# Substitutions in a nanobody against a DUF3791 protein

The target is a DUF3791 domain-containing protein from Bacteroidota.

Target sequence: MEREQVGRIRYMVALISEFAKLYGLAPGRAYLYLKRFGGMDYVEEHYEVLHTLSFAEVLSDLSVICQRHGGFLMYDGYAALPRF

Starting nanobody, numbered sequentially along its chain: EVQLVESGGGLVQPGGSLRLSCAASGFTFSDYVMAWFRQAPGKEREFVAESSNNVLKVYGASVVGRFTMSRDDSKNTVYLQMNSLRAEDTAVYYCAAQRDDSWDDDWEYWGQGTLVTVSS

Predicted starting complex, target first:
Amino acid sequence: MEREQVGRIRYMVALISEFAKLYGLAPGRAYLYLKRFGGMDYVEEHYEVLHTLSFAEVLSDLSVICQRHGGFLMYDGYAALPRF
Amino acid sequence: EVQLVESGGGLVQPGGSLRLSCAASGFTFSDYVMAWFRQAPGKEREFVAESSNNVLKVYGASVVGRFTMSRDDSKNTVYLQMNSLRAEDTAVYYCAAQRDDSWDDDWEYWGQGTLVTVSS
């Protein structure tokens, strides 16, 4: 596996882990949410820029992108917002 | 042997409400994420809602604010409360389950479905 491909994979794994922590999800649930609602595609498409930004900025972007693609995380009737 | 059995579907007028149930057996219920999907005639299956617990739930945009998913682990049952129903909510509704530690979007278990028809 090329060094750049390993770096992309490690970045994506770290980002999924941070998204899971942000919303209190198991990592697999976070991954599947991101995959279902366009978040993983966004990261893959824009990796070259995103990996240079802070996780806080990228997690905020991911939350917005997923909502634009129809995903909603809800706490007992309230929309779940990033907790920065 | 795993079984998921949906019930509560029927004919309802626009603006009405229905409550769907899905009774589960054959697995440790607390280890599973439960979900609702739906499929309208001629359309692809659409994600509706999922829940690992009663705290954080995921909804699709087409139903958020109108549908509420809940689970009762003491009865091995999940519910979908559907309010403010619209004609476009007409579909067969499916209950599905997968382990809470899964990273695969292929759901392990599916019910046979229950038909909801929203019509004047």

Every structure and every change in binding described here is a computed prediction, not a measurement.

## CDR3 and the target helix

Step 1 makes Asp100Ser in the binder's CDR3, where the aspartate only grazes target Ala26 and Arg29. Modelled in complex with the target, the variant seems no different from the starting design, which remains the reference for comparison. Serine is equally peripheral. Binder Asp105 loses its packing on target Leu32 and its salt bridge to Arg36, apparently at little cost.

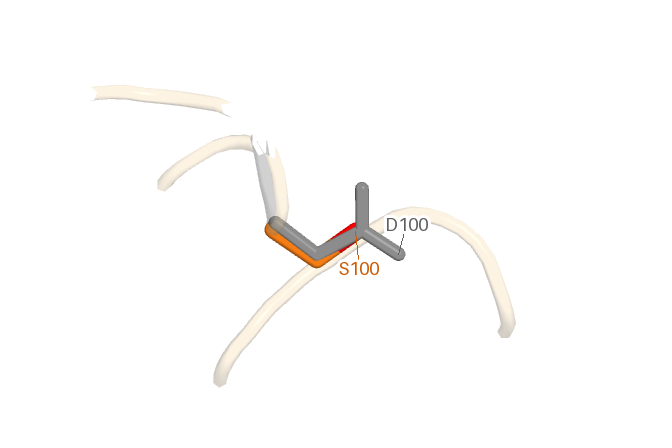
Asp100Ser, with the old side chain gray and the new one orange; target residues, blue in close-ups, are too distant to be drawn here. The close-ups each come from a single predicted structure, whose polar contacts are dashed; only those that persist from model to model count as bonds in the text.

Step 2, Trp103His, replaces an indole that lies against target Ile16, Pro27, Gly28 and Tyr31. The binder's predicted hold loosens sharply. Histidine merely brushes target Tyr31 and Leu32, suggesting that this smaller, more polar ring cannot cover the patch.

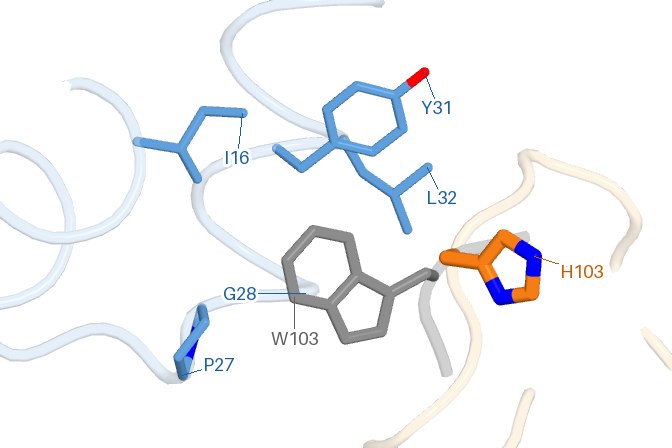
Trp103His beside target Ile16, Pro27, Gly28, Tyr31 and Leu32.

## CDR2 and the target strand

Step 3 is Ser52Lys + Val58Thr + Tyr59Asp + Ser102Asp. Binder Val58 rests on target Tyr33, while Tyr59 makes a backbone hydrogen bond to target Phe72 and packs against Met74; the serines make little or no contact. Swap in all four and the nanobody ends up a much weaker predicted binder. No reliable complex emerges, so contacts cannot show which substitution is responsible.

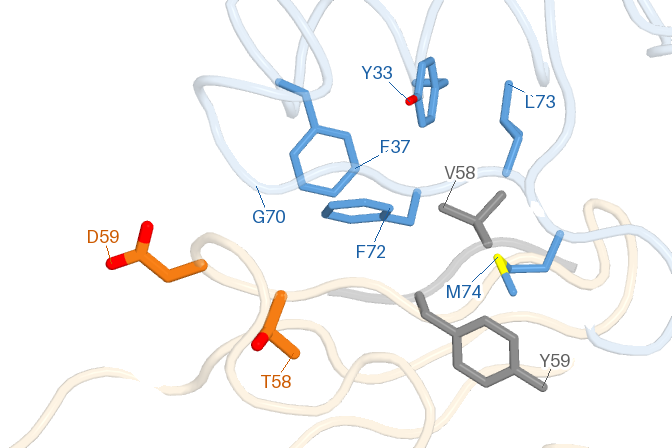
Val58Thr + Tyr59Asp, laid onto the reference pose near target Tyr33, Phe72 and Met74.

Step 4 is Leu56Lys + Tyr59Arg + Asp104Gly + Trp107His. Along with Tyr59, it replaces a leucine nestled among target Leu25, Leu73, Met74 and Tyr75, and two CDR3 residues that skim the helix. The combination yields a far looser binder in the model, with no dependable placement. Positive charges may suit these hydrophobic surfaces poorly, though neither is tested alone.

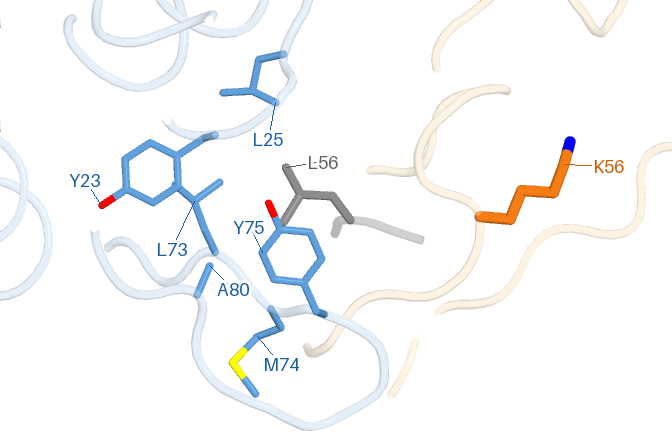
Leu56Lys, laid onto the reference pose among target Leu25, Leu73, Met74 and Tyr75.

Step 5 is Glu50Asp + Ser52Arg + Asn54Asp + Tyr59Arg. Binder Glu50 forms a salt bridge with target Arg29 and Tyr59 lies along the strand, whereas Ser52 and Asn54 hardly engage. The prediction: likely a much poorer binder than the reference. Its position on the target is uncertain, so a disrupted salt bridge is only one possible cause.

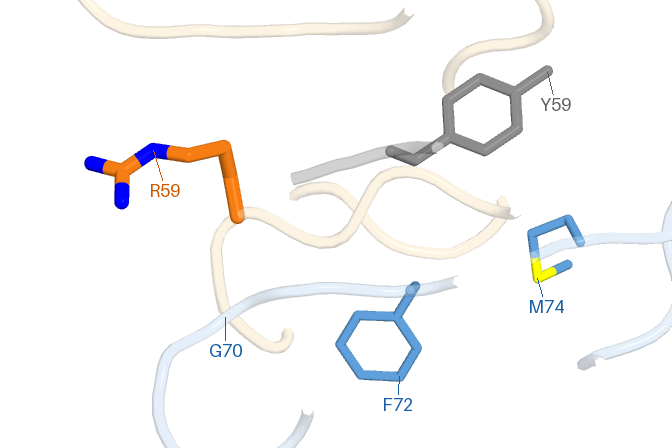
Tyr59Arg, laid onto the reference pose beside target Gly70, Phe72 and Met74.

Step 6, Val58Pro, changes the residue resting on target Tyr33. Given this substitution, the model expects essentially unaltered binding, and valine stays. Proline keeps that contact and adds target Leu73, while binder Asn54 gains contacts and Leu56 trades some away. Another compact, nonpolar residue seems acceptable here.

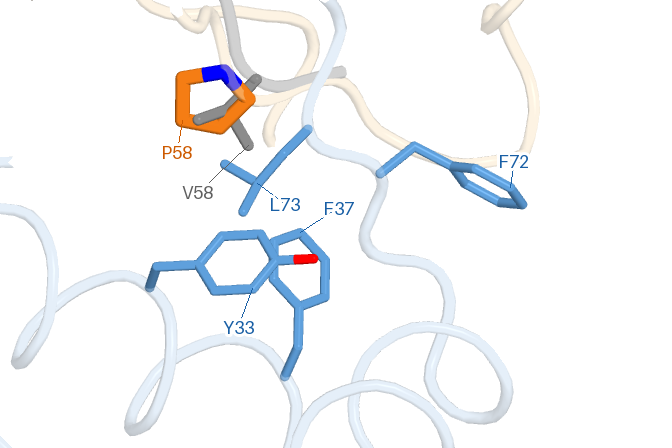
Val58Pro with target Tyr33, Phe37, Phe72 and Leu73.

Step 7, Leu56Ile + Tyr59Phe + Asp100Pro + Asp104Pro, alters two residues packed against the target strand and two at the fringe of the helix. The modelled variant is seemingly a far weaker binder and cannot be placed with confidence. Two prolines could distort CDR3, but their effect cannot be separated from the rest.

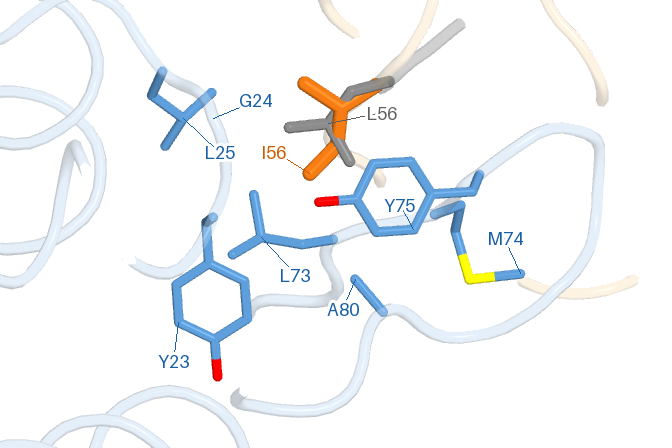
Leu56Ile among target Tyr23, Leu25, Leu73, Met74 and Tyr75.

## CDR1 and target Arg29

Step 8, Val33Leu, lengthens a binder side chain that leans on target Arg29. With it, the computed hold on the target loosens. Leucine still meets the arginine, which gains hydrogen bonds from the CDR3 backbone but loses its salt bridge to binder Glu50. Binder Leu56 and Trp103 also shed some packing. The extra bulk plausibly disturbs a useful charge pair.

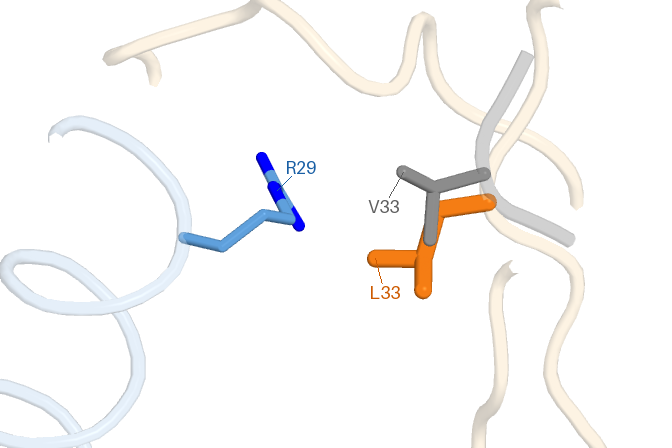
Val33Leu next to target Arg29.

## Side-chain packing in CDR2

Step 9 is Lys57Val + Val58Phe + Asp100Glu + Ser102Arg. Binder Lys57 pairs its backbone with target Met74, Val58 sits on target Tyr33, and the other two graze the helix. Swapping these in leaves a much weaker binder by prediction. The backbone bond survives and Phe58 reaches further, to target Leu25 and Leu73, but binder Leu56 and Val64 both lose target Met74. The large ring may crowd its neighbours, although any of the substitutions could contribute.

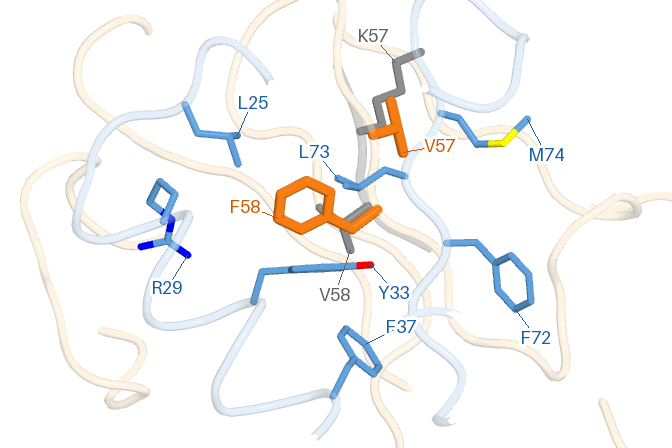
Lys57Val + Val58Phe with target Leu25, Tyr33, Leu73 and Met74.

Step 10, Tyr59Met, changes only the residue that bonds to target Phe72 and covers Met74. It yields a predicted binder about equivalent to the reference, which keeps its tyrosine. Methionine preserves both interactions, so an aromatic ring appears dispensable.

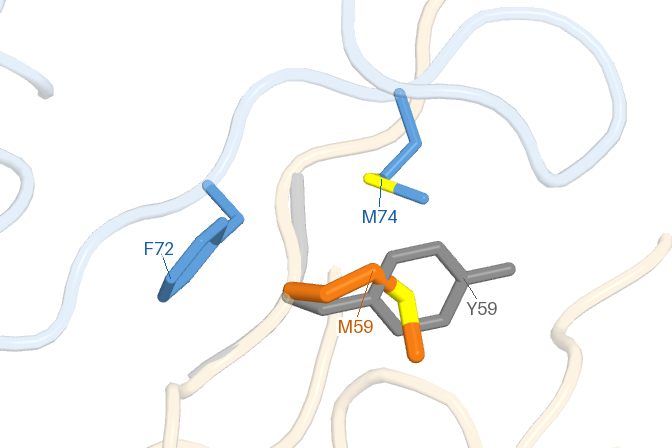
Tyr59Met beside target Phe72 and Met74.

Step 11, Leu56Phe, returns to the residue surrounded by target Leu25, Leu73, Met74 and Tyr75. The computed result: likely a poorer binder than the reference. Phenylalanine packs only against target Tyr23 and Tyr75, suggesting that its rigid ring fits badly beside the target's leucines.

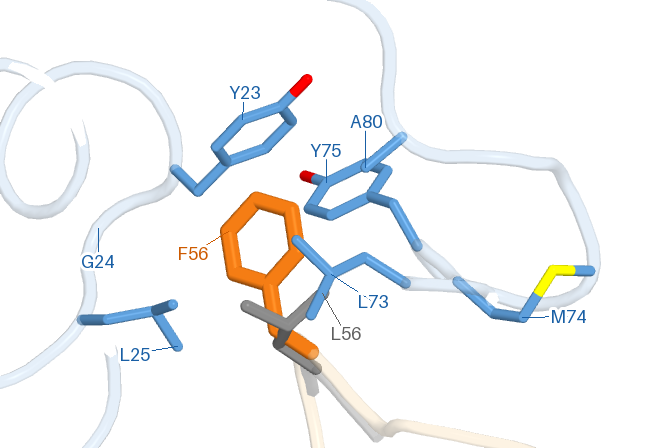
Leu56Phe among target Tyr23, Leu25, Leu73, Met74 and Tyr75.

Step 12 tries Leu56Ile alone in the same hydrophobic cluster. The model expects improved binding, and this variant becomes the reference. Isoleucine contacts target Tyr23, Leu73 and Tyr75; since it matches leucine in size, shape is the likely advantage. The same substitution was present in step 7, showing how a combination can hide a useful member.

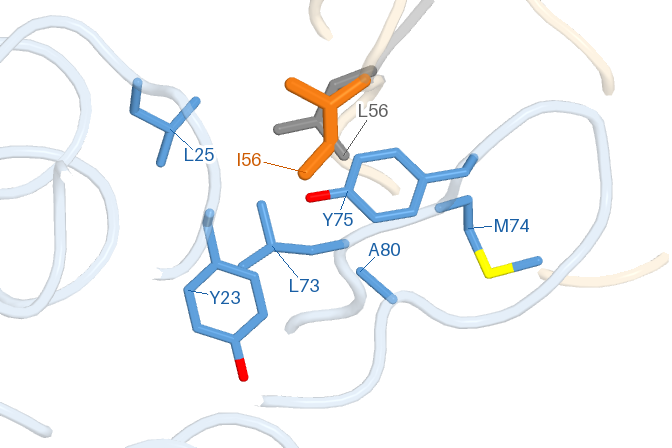
Leu56Ile with target Tyr23, Leu25, Leu73, Met74 and Tyr75.

## The helix face and its surroundings

Step 13 is Asp105Glu, at a CDR3 residue that now only brushes target Leu32. Modelled with the target, the variant is seemingly a stronger binder, and it is carried forward. Glutamate packs against target Leu32 and Lys35, probably because its extra methylene provides the reach. The lysine's opposite charge may help, though no salt bridge appears in this model.

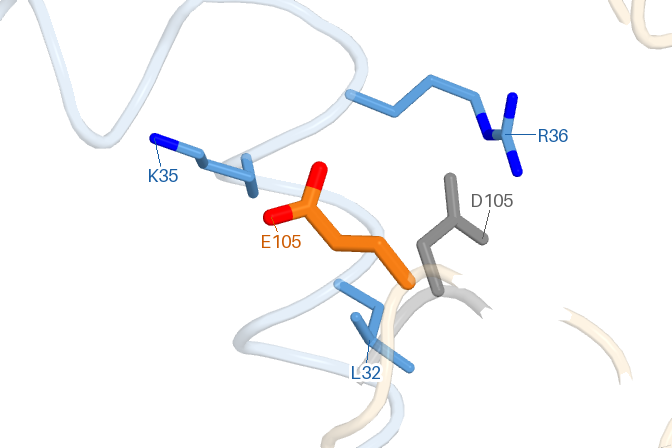
Asp105Glu beside target Leu32, Lys35 and Arg36.

Step 14 is Ile56Val + Lys57Leu + Tyr59His + Ser102Trp. In the current reference, Ile56 touches target Leu25, Leu73 and Tyr75, Lys57 and Tyr59 bond to the strand, and Ser102 skims the helix. The predicted hold loosens greatly. Val56 retains only target Leu25, His59 loses the backbone bond, and binder Ala61 slips off target Phe72. These losses apparently outweigh a new salt bridge from binder Glu105 to target Lys35.

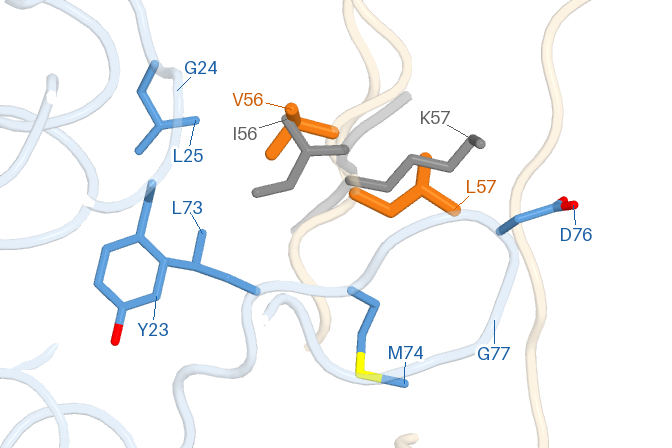
Ile56Val + Lys57Leu near target Tyr23, Leu25, Leu73 and Met74.

Step 15 is Val33Thr + Asn54Lys + Gln98Glu + Trp103Tyr. Binder Val33 leans on target Arg29 and Gln98 hydrogen-bonds to it, Asn54 grazes target Asp76, and Trp103 covers the patch around target Pro27. With all four swapped in, the nanobody ends up a stronger predicted binder and the new reference. Glu98 now forms a salt bridge with target Arg29, against which Thr33 still packs. Tyr103 keeps target Pro27, Gly28 and Tyr31 but not Ile16, and Lys54 stays peripheral. The added charge pair is an attractive explanation, but no variant isolates it.

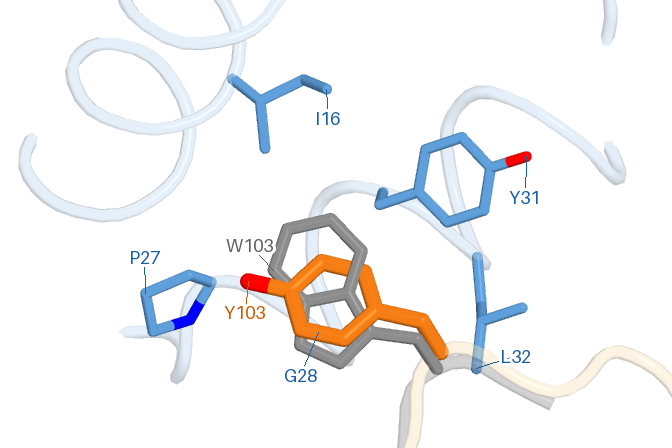
Trp103Tyr beside target Ile16, Pro27, Gly28, Tyr31 and Leu32.

Step 16 is Val55Ala + Val58Thr + Asp104Glu + Glu105Tyr. The valines rest on target Tyr75 and Tyr33 respectively, Asp104 skims target Leu32, and Glu105 lies against target Leu32 and Lys35. The set yields a far looser binder in the model. Tyr105 gains hydrogen bonds to the helix, but Ala55 scarcely reaches target Tyr75, and the binder's framework residues Phe37 and Phe47 each give up helix packing. The new polar contacts may not repay the lost nonpolar ones.

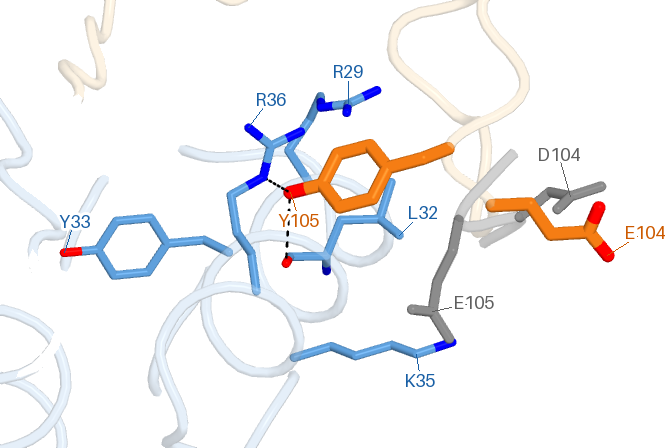
Asp104Glu + Glu105Tyr near target Leu32, Lys35 and Arg36.

## The strand edge and its neighbours

Step 17 makes Tyr59His alone, where tyrosine meets target Phe72 and Met74. The prediction: likely a much poorer binder than the reference. Both the backbone bond and the packing persist, so the contacts do not readily explain the drop. As methionine is tolerated, histidine's greater polarity is a possible cause.

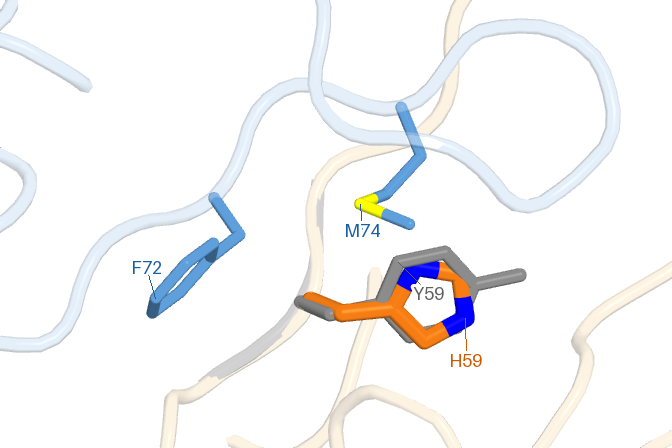
Tyr59His beside target Phe72 and Met74.

Step 18, Val58Arg, replaces the valine lying on target Tyr33. The model expects greatly diminished binding and finds no trustworthy arrangement of the complex. A long, charged side chain probably cannot settle in a site that accepts valine or proline.

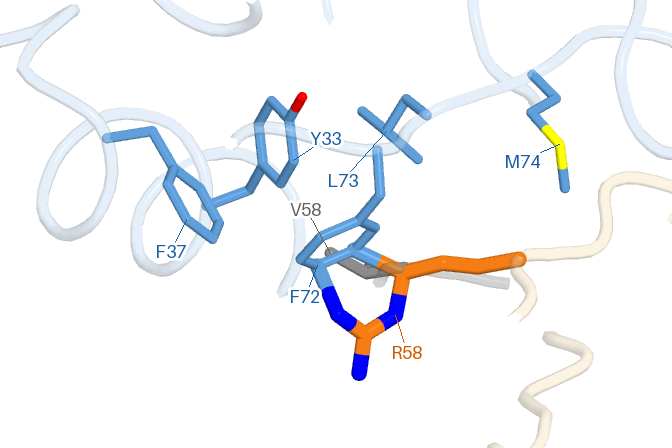
Val58Arg with target Tyr33, Phe37, Phe72, Leu73 and Met74.

Step 19 is Thr33Tyr + Glu50Phe + Tyr59His + Asp104Ser. The first two residues engage target Arg29, Tyr59 pairs with the strand, and Asp104 grazes target Leu32. The modelled variant is seemingly a far weaker binder, without a reliable pose. Tyr59His is already costly alone, and replacing the arginine's partners with bulky rings may add to the penalty.

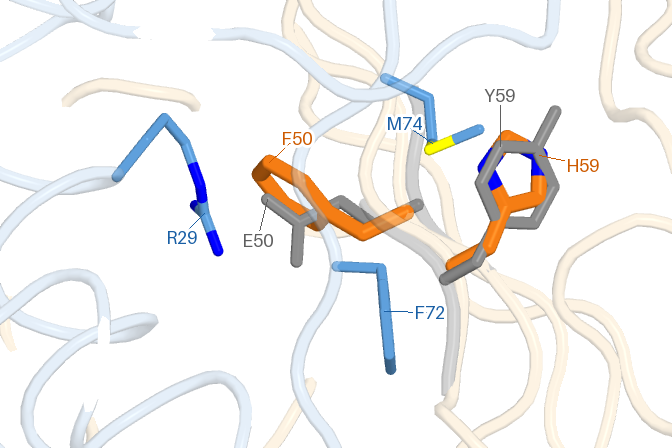
Glu50Phe + Tyr59His, laid onto the reference pose near target Arg29, Phe72 and Met74.

## The whole interface

The best design is the reference from step 15, carrying Val33Thr + Asn54Lys + Leu56Ile + Gln98Glu + Trp103Tyr + Asp105Glu. It is predicted to bind far better than the starting nanobody, and its interface is modelled with confidence.

Final sequence: EVQLVESGGGLVQPGGSLRLSCAASGFTFSDYTMAWFRQAPGKEREFVAESSNKVIKVYGASVVGRFTMSRDDSKNTVYLQMNSLRAEDTAVYYCAAERDDSYDEDWEYWGQGTLVTVSS

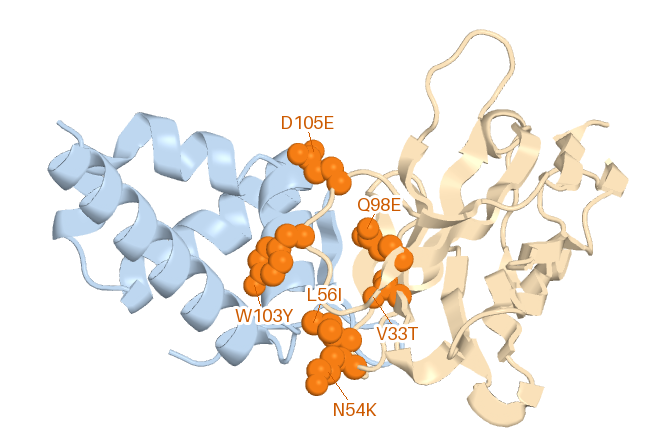
The final complex, with the target pale blue, the binder pale orange and side chains that differ from the start as orange spheres.

Along the target strand, the predictions favor backbone hydrogen bonds from binder positions 57, 59 and 61 to target Met74, Phe72 and Gly70, flanked by well-fitted hydrophobic side chains. Position 56 prefers isoleucine to leucine, and leucine to phenylalanine. Position 58 suits compact valine or proline, position 59 accepts tyrosine or methionine, and valines at 55 and 64 complete the packing.

On the helix, the favored design surrounds target Arg29 with glutamates at binder positions 50 and 98 and a small residue at 33. A large aromatic ring at 103, tryptophan or tyrosine, covers target Pro27, Gly28 and Tyr31, while glutamate at 105 reaches target Leu32 and Lys35. Framework phenylalanines lie against target Arg36. Support for binder Thr33, Lys54, Glu98 and Tyr103 comes only as a group.

The predictions argue against histidine at binder positions 59 or 103, arginine at 58, and extra bulk at 33 or 56. They also caution against gaining a polar contact at the expense of the hydrophobic packing along the strand.